# Nanobody variants against homeodomain-only protein

The target is homeodomain-only protein from Teleostei: MGSNAMDSMNLSQDQIAILEENFNKVSKHPDGTTLMLIAAECGLSEEETQKWFTLRNAQWRQSEGLPAKQGSVLD

Our starting nanobody, numbered sequentially along its chain: QVQLVESGGGMVQPGGSLRLSCAASGFTIRDHAVSWVRRAPGKGPEWVSTIRPGGGSTSYADSVKGRFTISRDNAKNTLYLQMNSLKPEDTALYYCATIVLEGDRRVYHWGQGTQVTVSS

This is the structural model for those sequences.
Amino acid sequence: MGSNAMDSMNLSQDQIAILEENFNKVSKHPDGTTLMLIAAECGLSEEETQKWFTLRNAQWRQSEGLPAKQGSVLD
Amino acid sequence: QVQLVESGGGMVQPGGSLRLSCAASGFTIRDHAVSWVRRAPGKGPEWVSTIRPGGGSTSYADSVKGRFTISRDNAKNTLYLQMNSLKPEDTALYYCATIVLEGDRRVYHWGQGTQVTVSS
Repeated sequence: MGSNAMDSMNLSQDQIAILEENFNKVSKHPDGTTLMLIAAECGLSEEETQKWFTLRNAQWRQSEGLPAKQGSVLD
Repeated sequence: QVQLVESGGGMVQPGGSLRLSCAASGFTIRDHAVSWVRRAPGKGPEWVSTIRPGGGSTSYADSVKGRFTISRDNAKNTLYLQMNSLKPEDTALYYCATIVLEGDRRVYHWGQGTQVTVSS
């Protein structure tokens, strides 16, 4: 099943470090121009960068036990 | 406090050359990835080129490879884009951009841009 999709991206340690810093300090969901700048910083295509953020967000939500959506309306 | 000020744009004929400058203040250009991004009339932003910190590795969009050269002068805290063999499709507003750590967040910044017009 695609559980190793992030590993198959063959990213360098430097690229991963840049991506992680942006994930933690910029946005877990970078949009248009932000994604473009992160991709450029990493030397990746925007498509590869978006894929990484999609996979990393899913991993982060799983590890934190967070709901699929931001915020809960039910208490 | 972070400012980026682009200059050096103008009108040139196809095949001509221009050198753009981006004067940076409020951060050290040597320590940041800094990019050129352009916006043609009626289109969204298009990445052009990036120079990275350290050894200064560079990358370019396929549409400009071999014609454009990104560089920086760390002593002047200034980024450059040498544009040769210009084509009408290079007509755009050119911005420099970076992401800078401010407190515990990374915030991206853009200049106001400099206009390049390539027409006969």

Every structure and binding effect here is predicted by computer, not measured.

1. When R52Y is introduced into the starting nanobody, our first template, predicted binding weakens. R52, in CDR2, only grazes target E41, and the tyrosine design cannot be placed reliably. Losing a positive charge near that glutamate may be the cost.

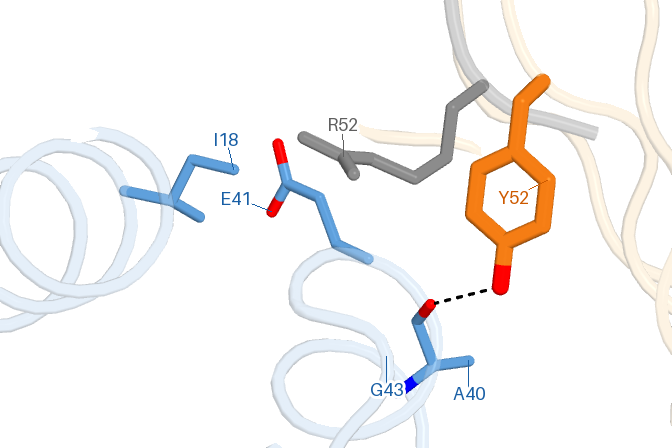
R52Y with target I18, A40, E41 and G43; close-ups show old side chains gray, new ones orange and target residues blue. Dashes in these pictures mark polar contacts in a single prediction; the discussion ignores those that don't recur across predictions.

2. With R52N/R105D, predicted binding suffers badly. In the template, R52 brushes target E41, and R105 of CDR3 brushes target K25. Both swaps remove positive charge, but with no dependable model of this design we cannot divide the blame.

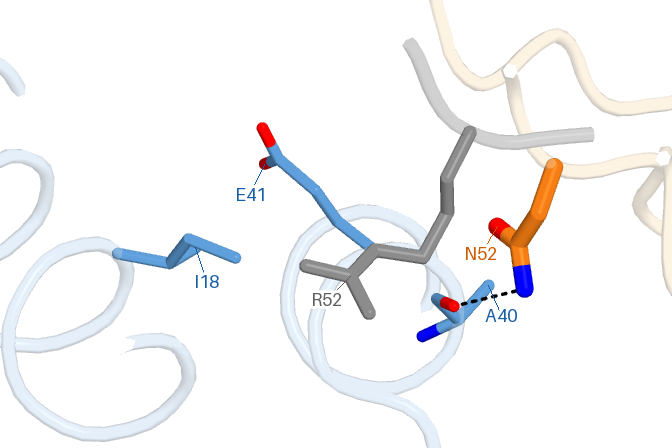
R52N with target I18, A40 and E41.

3. All told, the I99L design is predicted to bind more strongly, and it becomes the template. Either side chain at this CDR3 position rests against target L37. Nearby, binder Y108 gains contact with target T33, while binder R106 loses its packing against target K25. Leucine branches farther from the backbone and may fit better, though the contacts give no clear explanation.

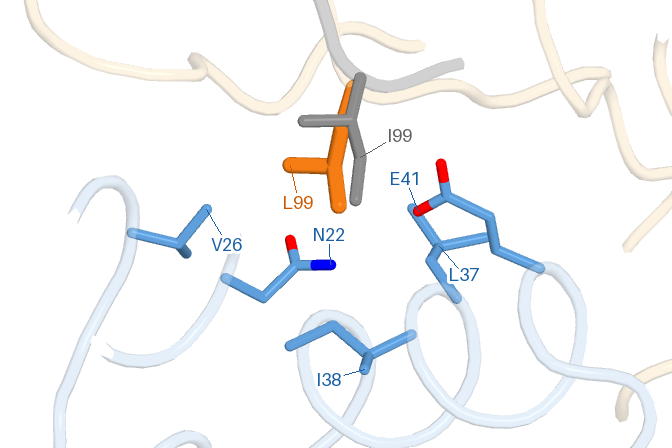
I99L with target N22, V26, L37, I38 and E41.

4. A33R/R106I: a far worse predicted binder. A33, in CDR1, sits against target E41. R106, in CDR3, forms a salt bridge to that glutamate and a hydrogen bond to target N22. Isoleucine's side chain can do neither, and arginine at binder position 33 may crowd the site, but no trustworthy complex emerges to check this.

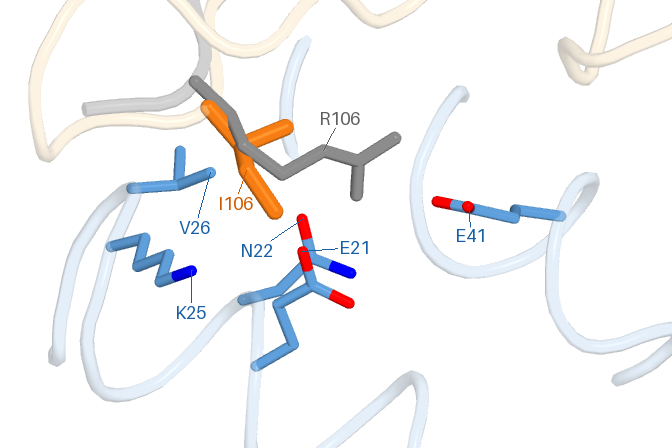
R106I overlaid on the template's pose, with target E21, N22, K25, V26 and E41.

5. When Y108W goes into the template, predicted binding weakens. This CDR3 tyrosine lies against T33 and L37 on a target helix. Tryptophan keeps only the L37 contact, and binder L99 loses its own hold there, although binder R106 regains packing with target K25. The larger ring may be crowding its neighbours.

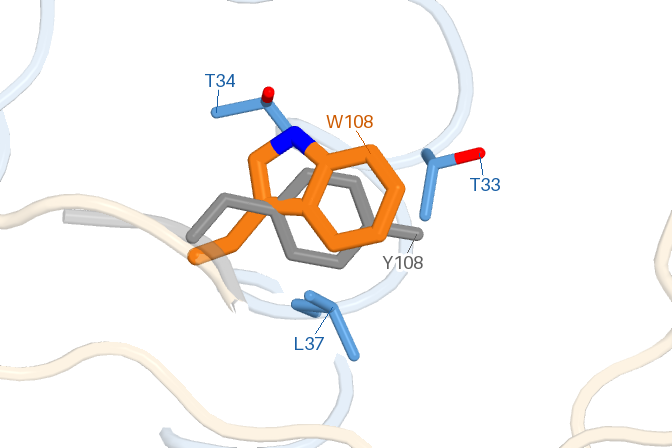
Y108W with target T33, T34 and L37.

6. As for L99I/L101R, modelled binding suffers. Back as isoleucine, binder residue 99 leaves target L37 and only skims target N22. L101, also in CDR3, grazes target K25; arginine there forms a salt bridge with target E21 but brings positive charge close to that lysine. Either the repulsion or the reversal of I99L could be responsible.

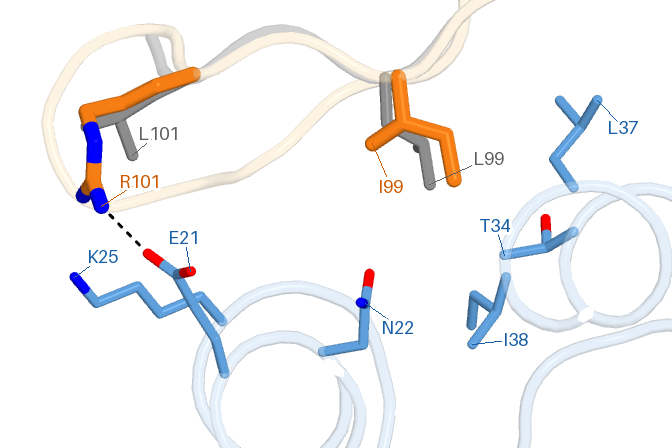
L99I/L101R with target E21, N22, K25, T34, L37 and I38.

7. Overall, the R106Y design is predicted to bind far more weakly. It finds no reliable binding position, and here the arginine is the only thing changed. Tyrosine offers bulk and a hydroxyl, but no charge to pair with target E41, which plausibly explains the drop.

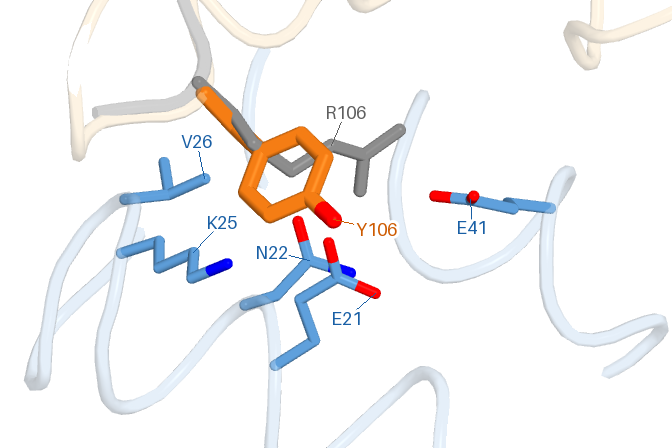
R106Y overlaid on the template's pose, with target E21, N22, K25, V26 and E41.

8. R52F/T98W: a much poorer binder, by prediction. In the current template, R52 hydrogen-bonds to the backbone of target A40 and E41, which phenylalanine's ring cannot do. T98, in CDR3, lightly touches target L37, and tryptophan may be too large there. The complex is too uncertain to say which matters more.

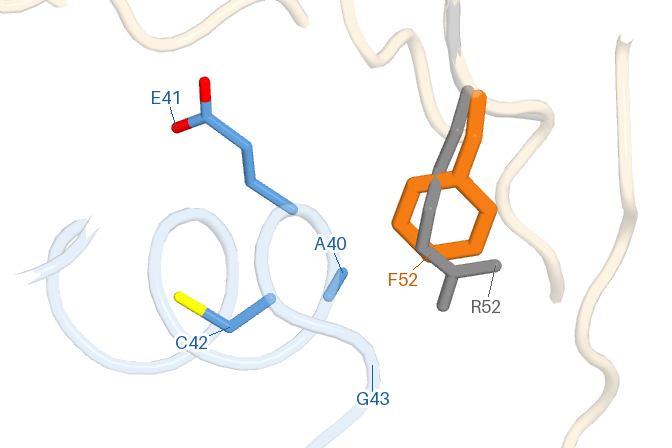
R52F overlaid on the template's pose, with target A40, E41, C42 and G43.

9. When R105E/R106S is introduced, predicted binding falls sharply. Template R105 hydrogen-bonds to the backbone of V26 in a target loop, while binder R106 engages target N22 and E41. No convincing arrangement is found for the new design. Replacing both arginines and adding an acid probably suits this glutamate-bearing patch poorly.

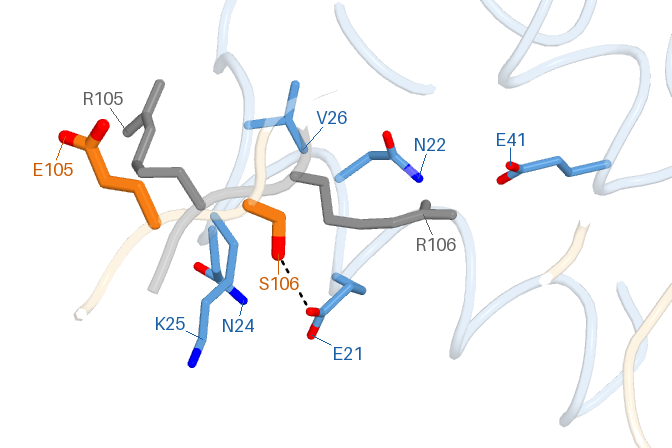
R105E/R106S with target E21, N22, N24, K25, V26 and E41.

10. With S35R, computed binding suffers greatly. This small CDR1 serine sits just within reach of target L37 and A40. The arginine design cannot be positioned with confidence, so we can only infer that a long, charged side chain lacks room beside these nonpolar residues.

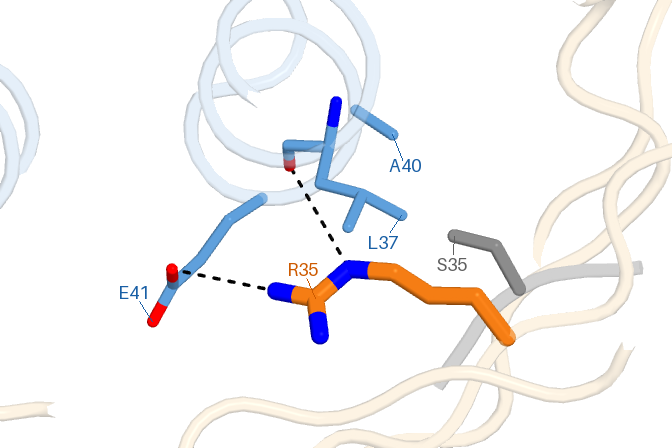
S35R with target L37, A40 and E41.

11. All told, the T98W/R106L design is expected to bind far more weakly. Tryptophan adds bulk where T98 only brushes target L37, and leucine removes the group that bonds to target N22 and E41. There is no dependable structure, and either swap could contribute.

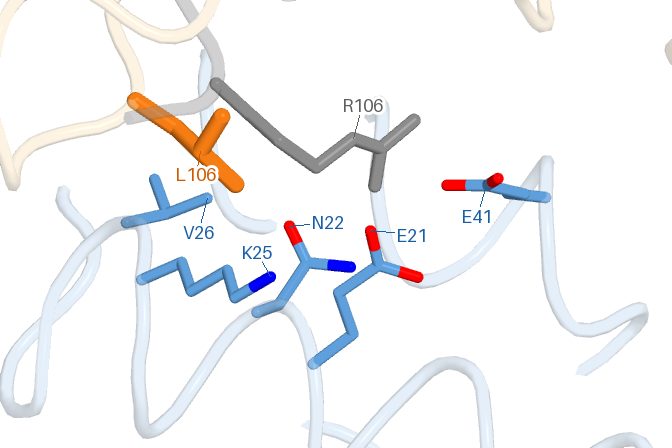
R106L with target E21, N22, K25, V26 and E41.

12. T98V/R105H: a worse predicted binder. Valine gives up threonine's faint contact with target L37. Histidine still hydrogen-bonds to the target backbone, but at K25 rather than V26. Its shorter, mostly neutral side chain may serve less well than arginine, though the swaps are not separated here.

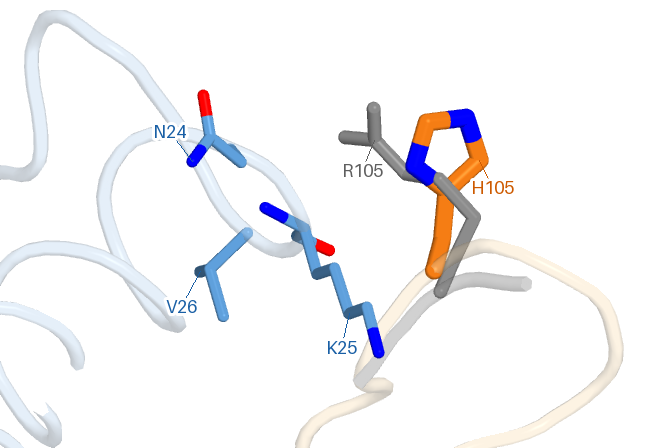
R105H with target N24, K25 and V26.

13. When I29V/Y108E is introduced, predicted binding improves greatly, and this becomes the template. Binder residue 29, in CDR1, makes no lasting target contact in either form. E108 keeps tyrosine's packing against target T33 and L37 and adds hydrogen bonds to target T33 and T34, good donors for a carboxylate. Binder framework residues P45 and W110 also settle against target T33, and binder R106 against target K25, while binder L99 loosens from target L37. The contacts point to Y108E, but neither swap is tested alone.

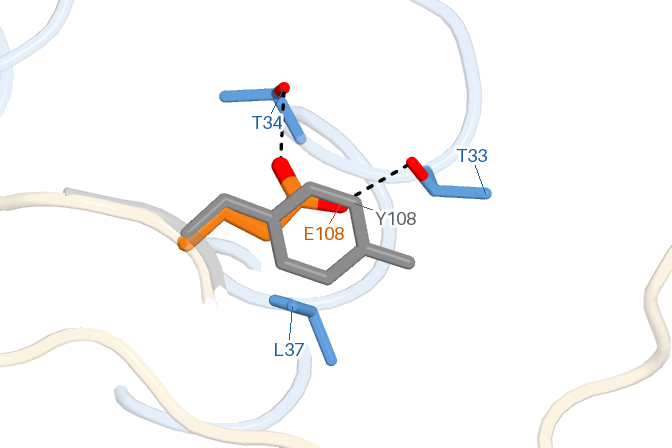
Y108E with target T33, T34 and L37.

14. On the matter of L101R/E108D, predicted binding suffers. Aspartate keeps the charge but is one carbon shorter; it loses the hydrogen bonds and merely skims target T33, T34 and L37. Binder R101 again brings like charge near target K25, while binder L99 regains target L37. Short reach, repulsion or both may be at work.

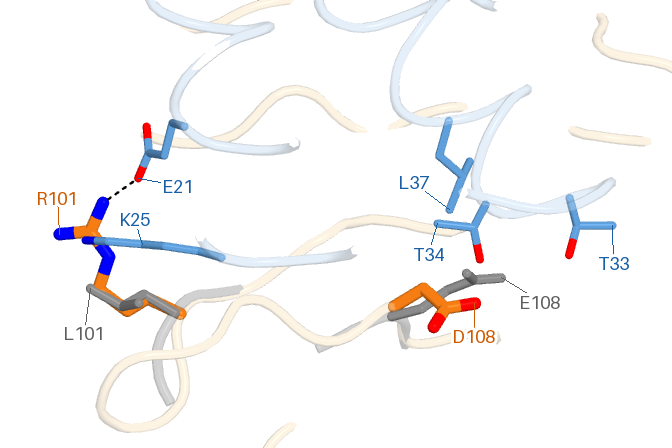
L101R/E108D with target E21, K25, T33, T34 and L37.

15. Overall, the R106L design is predicted to bind far more weakly. Leucine still nestles against target E21, K25 and V26, touches target N22, and keeps the backbone-to-backbone hydrogen bond with target K25. What disappears is the salt bridge to target E41 and the hydrogen bond to target N22. Filling this site is apparently not enough without arginine's polar tip.

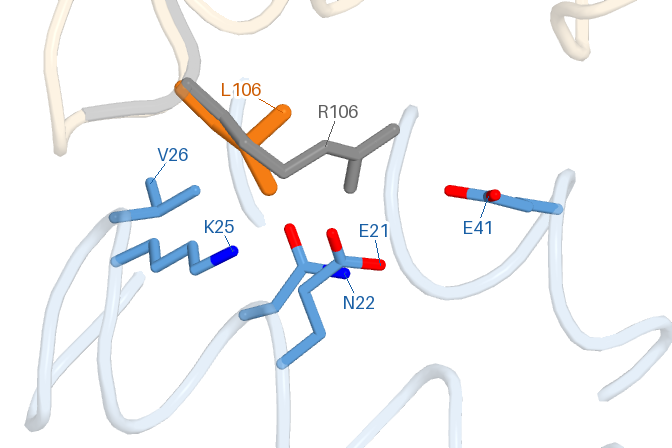
R106L with target E21, N22, K25, V26 and E41.

16. L99G: a weaker binder in the prediction. Template L99 lightly touches target N22, L37, I38 and E41, whereas glycine holds no steady contact. Binder E108 also loses its packing against target T33, although binder R106 gains a salt bridge with target E21. Leucine may fill space and steady CDR3 in a way flexible glycine cannot.

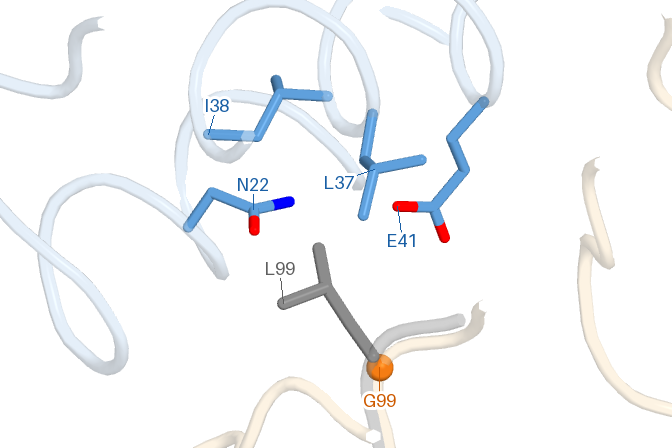
L99G with target N22, L37, I38 and E41.

The best design overall carries I29V/I99L/Y108E. It is predicted to bind far better than the start, with a confidently modelled interface.

Its sequence: QVQLVESGGGMVQPGGSLRLSCAASGFTVRDHAVSWVRRAPGKGPEWVSTIRPGGGSTSYADSVKGRFTISRDNAKNTLYLQMNSLKPEDTALYYCATLVLEGDRRVEHWGQGTQVTVSS

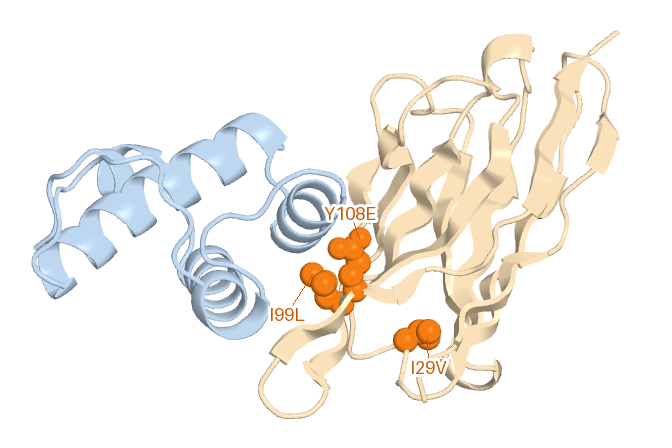
The final complex, target pale blue and binder pale orange, with the I29V/I99L/Y108E side chains as orange spheres.

So what does this target want from a binder? The predictions favor arginine at binder position 106, bonding to target E41 and N22. They favor glutamate at binder position 108, apparently for its reach to target T33 and T34, and leucine over isoleucine or glycine at 99. They also favor keeping binder R52 and probably R105, which hydrogen-bond to the target backbone.

Around these, binder V37, P45, W47, T50, A97 and W110 cover the largely nonpolar helix face of target T33, M36, L37 and A40, though no alternatives are tried there.

The predictions argue against uncharged replacements at binder positions 52 and 106, arginine at 35 and tryptophan at 108. More tentatively, since the evidence comes from paired swaps, they disfavor arginine at 33 or 101, tryptophan at 98 and the shorter aspartate at 108.